User: What is the target, and where does the binder sit?

Reply: It is a RelE/ParE family toxin from a Lachnospiraceae type II toxin-antitoxin system. The modelled site spans its N-terminus, a helical face and a neighboring beta strand.

User: Here is the target: MFGGNAALATSLFARINAMQQASVIKDIVMMPTFHFHKLSGNMDGFFAIDVKTRRDLWRIIIQPLDENEEPYDPCNIDEIAGVVRIVEVKEVSKHYE

And the starting nanobody: EVQLVESGGGVVQPGGSLRLSCAASGFTFSKIGMSWVRQAPGKGPEWVSSINSNGDDTLYADSVKGRFTISRDNSKNTLYLQMNSLRPEDTALYYCARDFFGSKTTIKLNPDDHSSQGTLVTVSS

How are its variants judged?

Reply: Every structure and outcome is computed, with nothing measured in a lab. Numbering runs sequentially along each chain, not by an antibody scheme.

User: Binder Thr105 makes a backbone hydrogen bond with target Val89. How does threonine 105 to leucine rank against the start?

Reply: The start is predicted to bind far more strongly. The variant has no reliable pose, perhaps because beta-branched threonine suits strand pairing better.

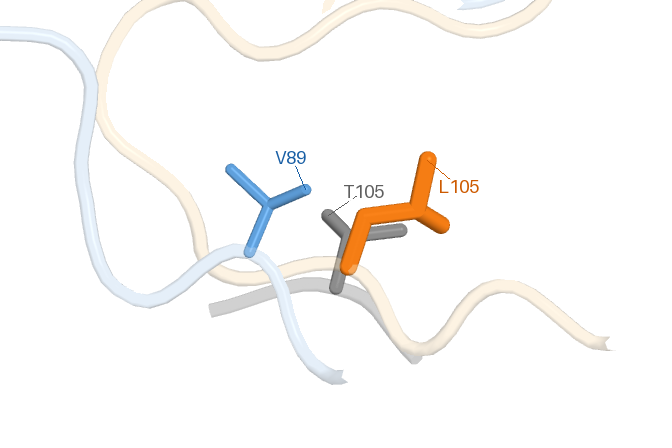
Threonine 105 to leucine beside target Val89, with the old side chain gray, the new orange and target residues blue. The close-ups each come from a single predicted structure, whose polar contacts are dashed; the text follows the consensus of the predictions, so the two can differ.

User: Binder Lys108 grazes target Glu69, Arg85 and Ile86. Does lysine 108 to tyrosine weaken binding?

Reply: Yes, predicted binding is much weaker, with no dependable placement. Lysine's positive charge may matter near target Glu69.

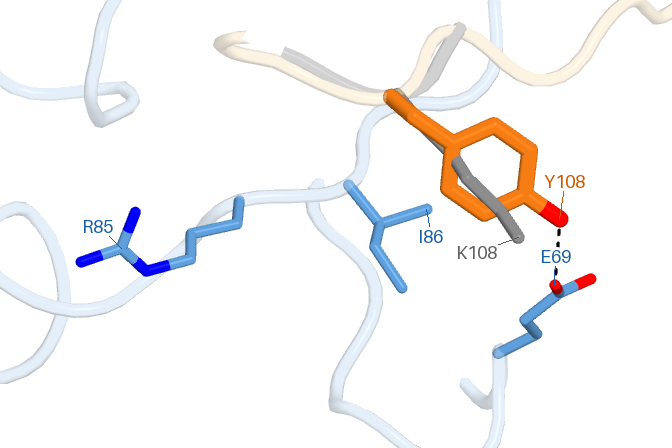
Lysine 108 to tyrosine, with target Glu69, Arg85 and Ile86.

User: Binder Asp57 hydrogen-bonds to target Met1, and Thr105 to target Val89. Would aspartate 57 to glutamate plus threonine 105 to leucine leave binding unaffected?

Reply: No, predicted binding drops, and the pose is uncertain. The loss is smaller than with leucine alone, so glutamate may compensate somewhat.

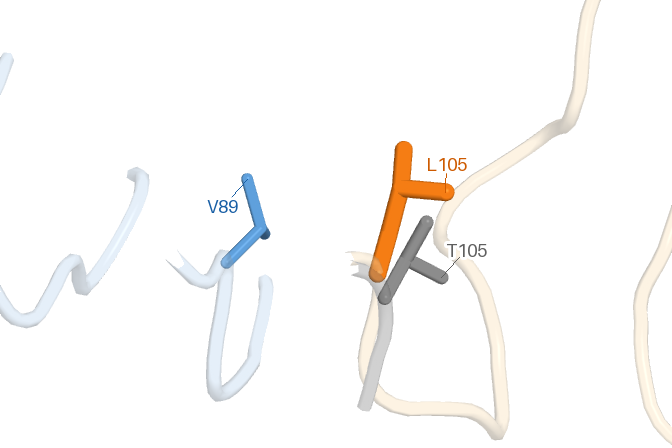
Threonine 105 to leucine, with target Val89.

User: Binder Ser103 brushes target Val89 and Lys90, while Asn110 hydrogen-bonds to target Gln20 and Ala22. Which binds more strongly, the running best or serine 103 to glutamine plus asparagine 110 to histidine?

Reply: Neither; they are predicted to be equivalent, so the start stays. The contacts persist, probably because they are slight or use only backbone atoms.

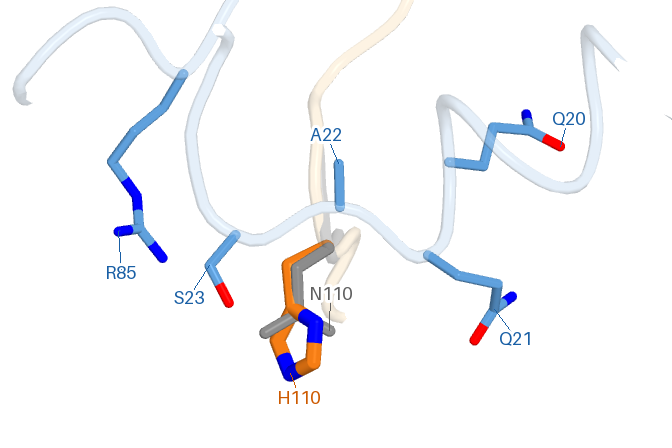
Asparagine 110 to histidine, with target Gln20, Gln21, Ala22, Ser23 and Arg85.

User: Binder Ser50 rests against target Met1, and Asp99 grazes target Met1 and Phe13. Does serine 50 to tyrosine plus aspartate 99 to tryptophan weaken binding?

Reply: Yes, greatly, in the prediction. No convincing pose emerges; two large rings may crowd this patch.

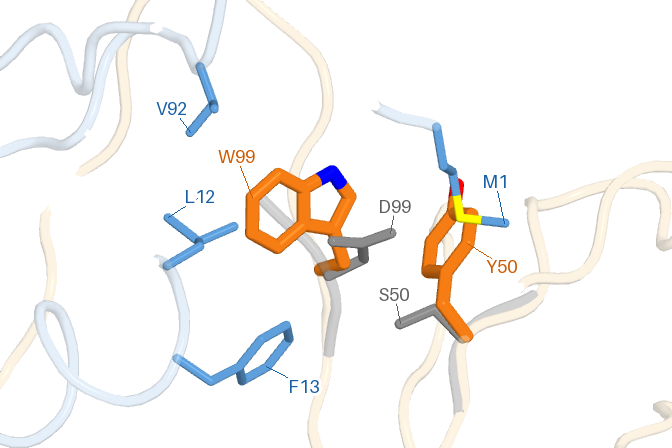
Serine 50 to tyrosine and aspartate 99 to tryptophan, overlaid on the earlier pose, with target Met1, Leu12, Phe13 and Val92.

User: Binder Lys104 lies against target Glu88 and Lys90, with Asp99 still near target Met1 and Phe13. Would aspartate 99 to serine plus lysine 104 to valine leave binding unaffected?

Reply: No, predicted binding falls steeply, without a settled pose. Losing Asp99 may contribute, but the mutations cannot be separated here.

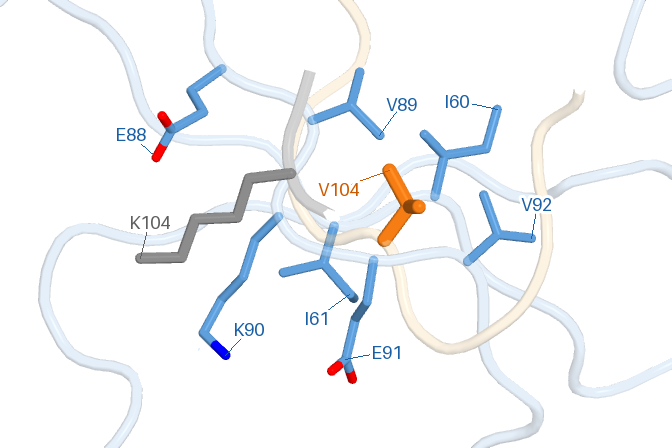
Lysine 104 to valine, overlaid on the earlier pose, with target residues including Glu88, Val89 and Lys90.

User: Rank threonine 105 to tryptophan, at the backbone bond to target Val89, against the running best.

Reply: The running best is predicted to bind more strongly. The variant cannot be placed reliably; like leucine, tryptophan may support this pairing less well than threonine.

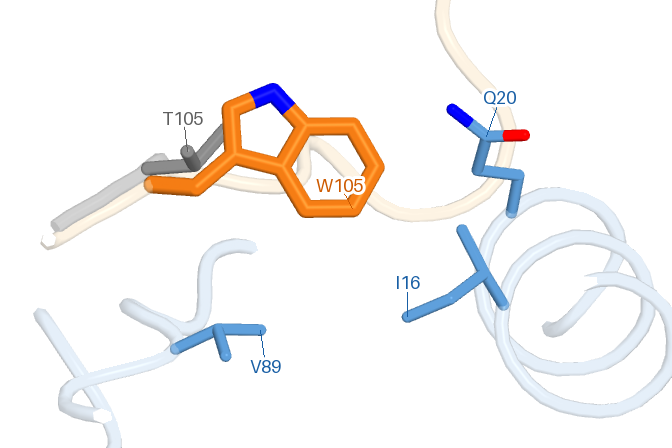
Threonine 105 to tryptophan, with target Ile16, Gln20 and Val89.

User: Does lysine 104 to glycine, removing the side chain beside target Glu88 and Lys90, weaken binding?

Reply: It is predicted to be stronger, in fact, and becomes the running best. Gly104 makes no lasting contact, but binder Thr106 now meets target Glu88. Added flexibility may let the loop settle.

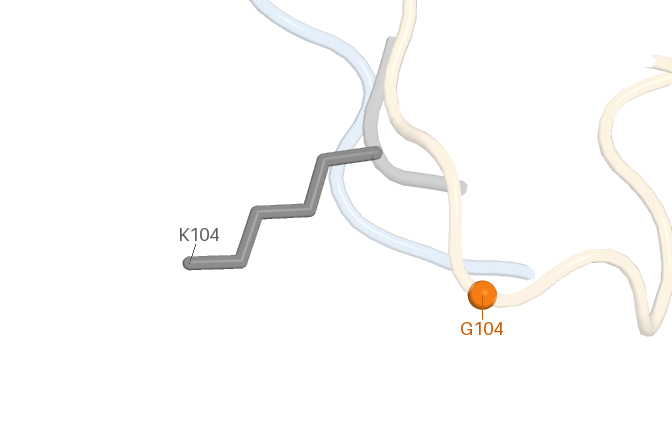
Lysine 104 to glycine, with the old binder overlaid on the new pose and no target residue close enough to draw.

User: Binder Pro111 touches target Arg85, and Asp112 forms a salt bridge with it. Would proline 111 to arginine plus aspartate 112 to serine leave binding unaffected?

Reply: Yes, predicted binding is essentially unchanged, so neither is kept. Arg111 makes a backbone bond with target Gln20, and Ser112 grazes target Gln21. The new bond may offset the lost salt bridge.

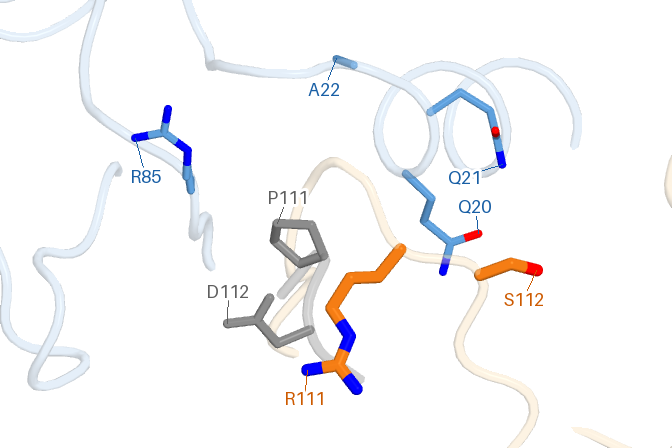
Proline 111 to arginine and aspartate 112 to serine, with target Gln20, Gln21, Ala22 and Arg85.

User: Binder Phe100 contacts target Ile16, Val89 and Val92, and Pro111 contacts target Arg85. Rank phenylalanine 100 to proline plus proline 111 to leucine against the running best.

Reply: The variant is predicted to be far stronger, and both mutations carry forward. Pro100 nestles against target Leu12, Phe13, Ile16 and Val92. Leu111 fills a largely hydrophobic pocket of target Val24, Ile25, Ile28, Arg85 and Val87, bonding to Arg85's backbone.

The binder's strand pairing has shifted two residues from the start: Leu111 occupies Leu109's former place, Leu109 pairs with target Val87, and Ile107 with target Val89. Leucine offers a longer nonpolar side chain and the backbone NH that proline lacks, which may favor this arrangement, though neither mutation is tested alone.

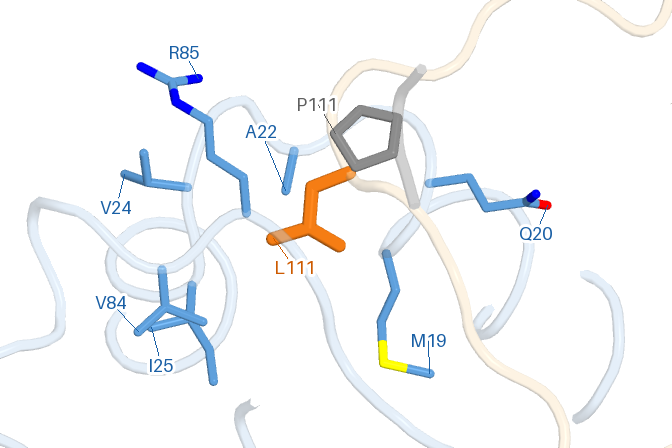
Proline 111 to leucine, with target residues including Val24, Ile25 and Arg85.

User: Binder Leu59 leans on target Met1. Does leucine 59 to asparagine weaken binding?

Reply: It is predicted to be equivalent, and is not kept. Asn59 only brushes target Met1, suggesting that this contact contributes little.

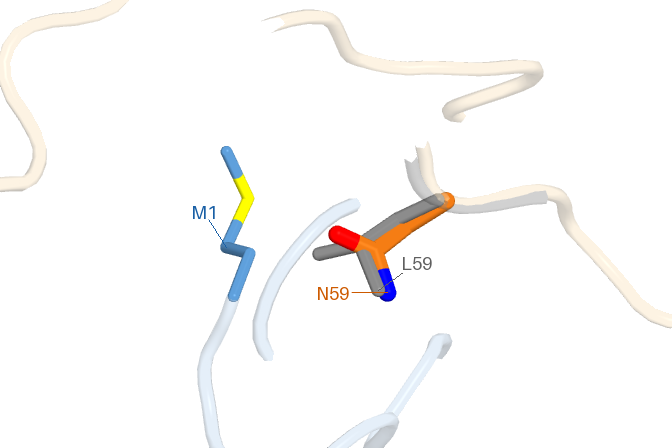
Leucine 59 to asparagine, with target Met1.

User: Binder Arg98 only skims target Phe13. Would arginine 98 to tyrosine leave binding unaffected?

Reply: No, predicted binding drops sharply. Tyr98 reaches target Ile16 and Val89, so the contacts do not explain the loss. Arginine may help shape the binding loop from its base.

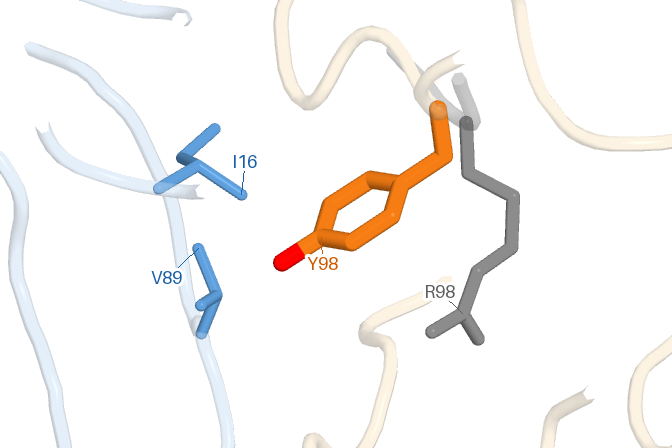
Arginine 98 to tyrosine, with target Ile16 and Val89.

User: Binder Leu59 touches target Met1, and Ile107 pairs with target Val89. How does leucine 59 to asparagine plus isoleucine 107 to tyrosine rank?

Reply: It is predicted to match the running best, which stays. Tyr107 keeps the backbone bond and rests against target Val89, while neighboring contacts rearrange. The backbone seems to matter most here.

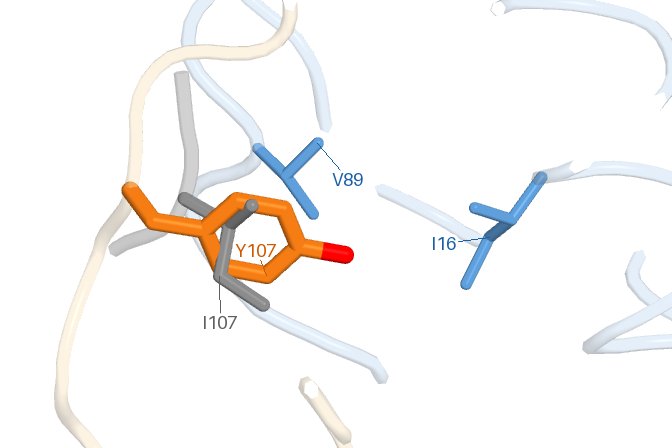
Isoleucine 107 to tyrosine, with target Ile16 and Val89.

User: Binder Leu109 pairs with target Val87 and sits among target Ile16, Met19, Gln20 and Val89; Leu59 meets target Met1. Does leucine 59 to phenylalanine plus leucine 109 to glutamine weaken binding?

Reply: Yes, predicted binding is far weaker, with no trustworthy pose. A polar amide probably suits that greasy groove poorly, although the phenylalanine could also contribute.

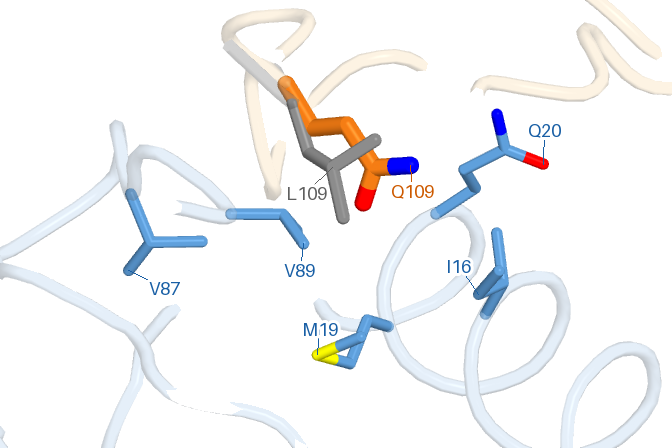
Leucine 109 to glutamine, with target Ile16, Met19, Gln20, Val87 and Val89.

User: Binder Asp99 now lies against target Phe13. Would aspartate 99 to tryptophan alone leave binding unaffected?

Reply: No, a large drop is predicted. Trp99 reaches target Leu12 and Phe13, but binder Pro45, Trp47 and Ala97 each lose an interaction with that helix. Its bulk may push the helix off the nanobody's framework.

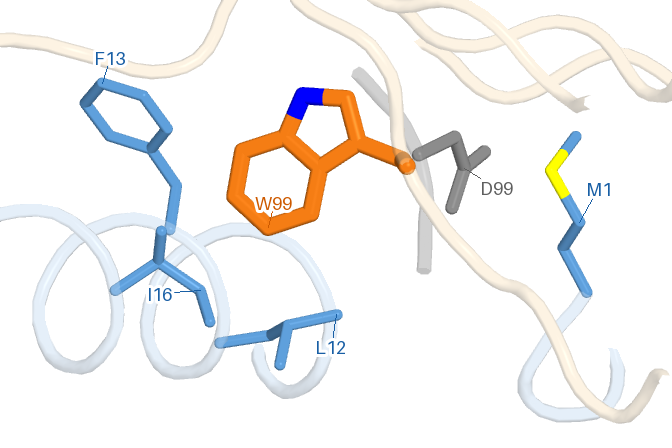
Aspartate 99 to tryptophan, with target Met1, Leu12, Phe13 and Ile16.

User: Binder Phe101 contacts target Met1, Phe2, Trp58 and Val92. Rank phenylalanine 101 to glycine against the running best.

Reply: They look equivalent in the prediction, so Phe101 stays. Gly101 merely grazes target Val92, but binder Trp47 and Leu59 gain contacts around target Gly4, which may compensate.

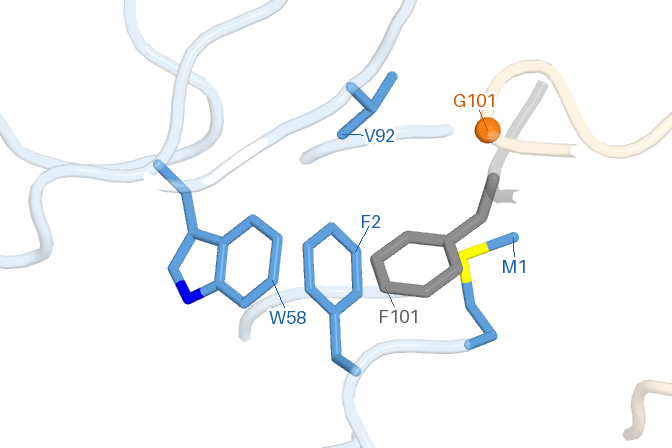
Phenylalanine 101 to glycine, with target Met1, Phe2, Trp58 and Val92.

User: Binder Thr106 hydrogen-bonds to target Glu88 and touches target Lys90; Asp113 makes a backbone bond with target Gln20. Does threonine 106 to aspartate plus aspartate 113 to histidine weaken binding?

Reply: Yes, it is predicted to be much weaker, and the pose is unresolved. Repulsion between Asp106 and target Glu88 is plausible, though that mutation is not isolated.

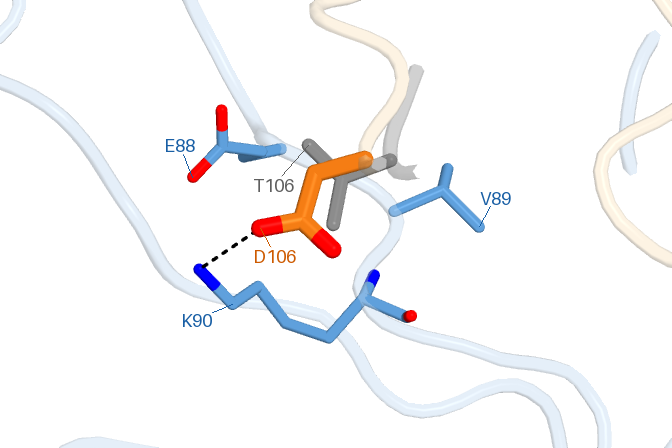
Threonine 106 to aspartate, with target Glu88, Val89 and Lys90.

User: Binder Phe101 meets target Met1, Phe2, Trp58 and Val92, and Ile107 pairs with target Val89. Would phenylalanine 101 to tryptophan plus isoleucine 107 to valine leave binding unaffected?

Reply: No, predicted binding falls greatly. Val107 keeps the pairing, but Trp101 lies against target Met1 and Phe13, and binder Ser35, Val37 and Pro45 lose helix contacts. The larger ring may displace the helix, though valine's share is unknown.

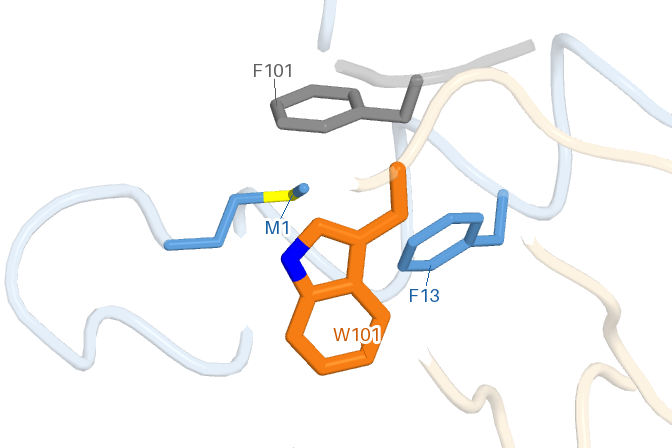
Phenylalanine 101 to tryptophan, with the old binder overlaid on the new pose beside target Met1 and Phe13.

User: Binder Leu59 touches target Met1, while Gly104 has no consistent contact. Rank leucine 59 to asparagine plus glycine 104 to lysine against the running best.

Reply: The variant is predicted to be stronger and becomes the running best. Asn59 grazes target Met1, which binder Trp47 now contacts, and Lys104 has no steady partner. Asparagine alone is neutral, pointing to lysine or the combination, but the contacts do not explain the gain. Glycine's earlier advantage may apply only before the loop's rearrangement with Pro100 and Leu111.

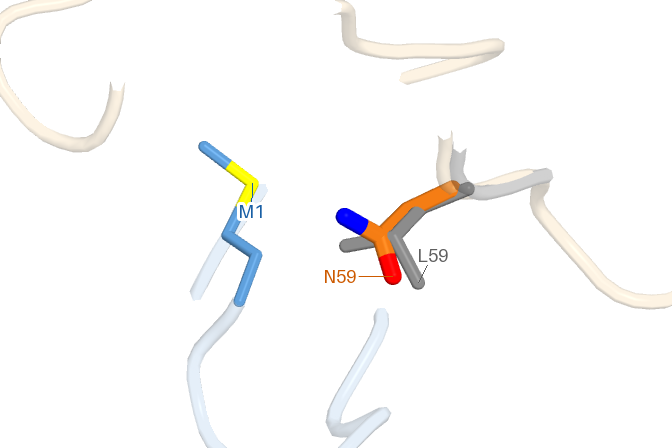
Leucine 59 to asparagine, with target Met1.

User: Which design is best overall?

Reply: That variant, which is predicted to bind far more strongly than the start. Its net mutations are leucine 59 to asparagine, phenylalanine 100 to proline and proline 111 to leucine.

Its sequence is: EVQLVESGGGVVQPGGSLRLSCAASGFTFSKIGMSWVRQAPGKGPEWVSSINSNGDDTNYADSVKGRFTISRDNSKNTLYLQMNSLRPEDTALYYCARDPFGSKTTIKLNLDDHSSQGTLVTVSS

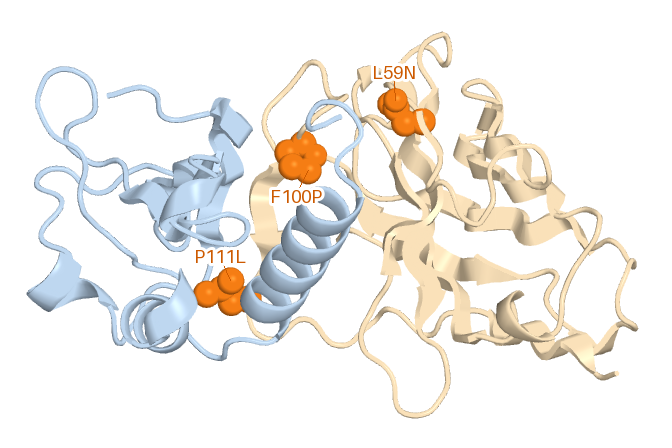
The final complex, with the target pale blue, the binder pale orange and side chains that differ from the start as orange spheres.

User: What does this target want from a binder?

Reply: The predictions favor a loop that pairs with the target's strand, binder Ile107, Leu109 and Leu111 bonding to the backbones of target Val89, Val87 and Arg85. They favor nonpolar side chains at binder positions 109 and 111, with polar ones alongside: Thr106 hydrogen-bonding to target Glu88, and Lys108 forming a salt bridge with target Glu69. Binder Asp112 and Asp113 add backbone bonds at target Gln20.

They also favor a snug seat for target Phe13, formed by binder Ser35, Val37, Trp47, Ala97 and Asp99, with compact Pro100 beside it and Arg98 retained. Binder position 101 tolerates glycine, and 107 tolerates tyrosine.

They disfavor tyrosine at binder position 98, tryptophan at 99 and, in the starting arrangement, bulky replacements for Thr105 or tyrosine at 108. Less certainly, since each comes paired with another mutation, they argue against tryptophan at 101, a negative charge at 106 and a polar side chain at 109.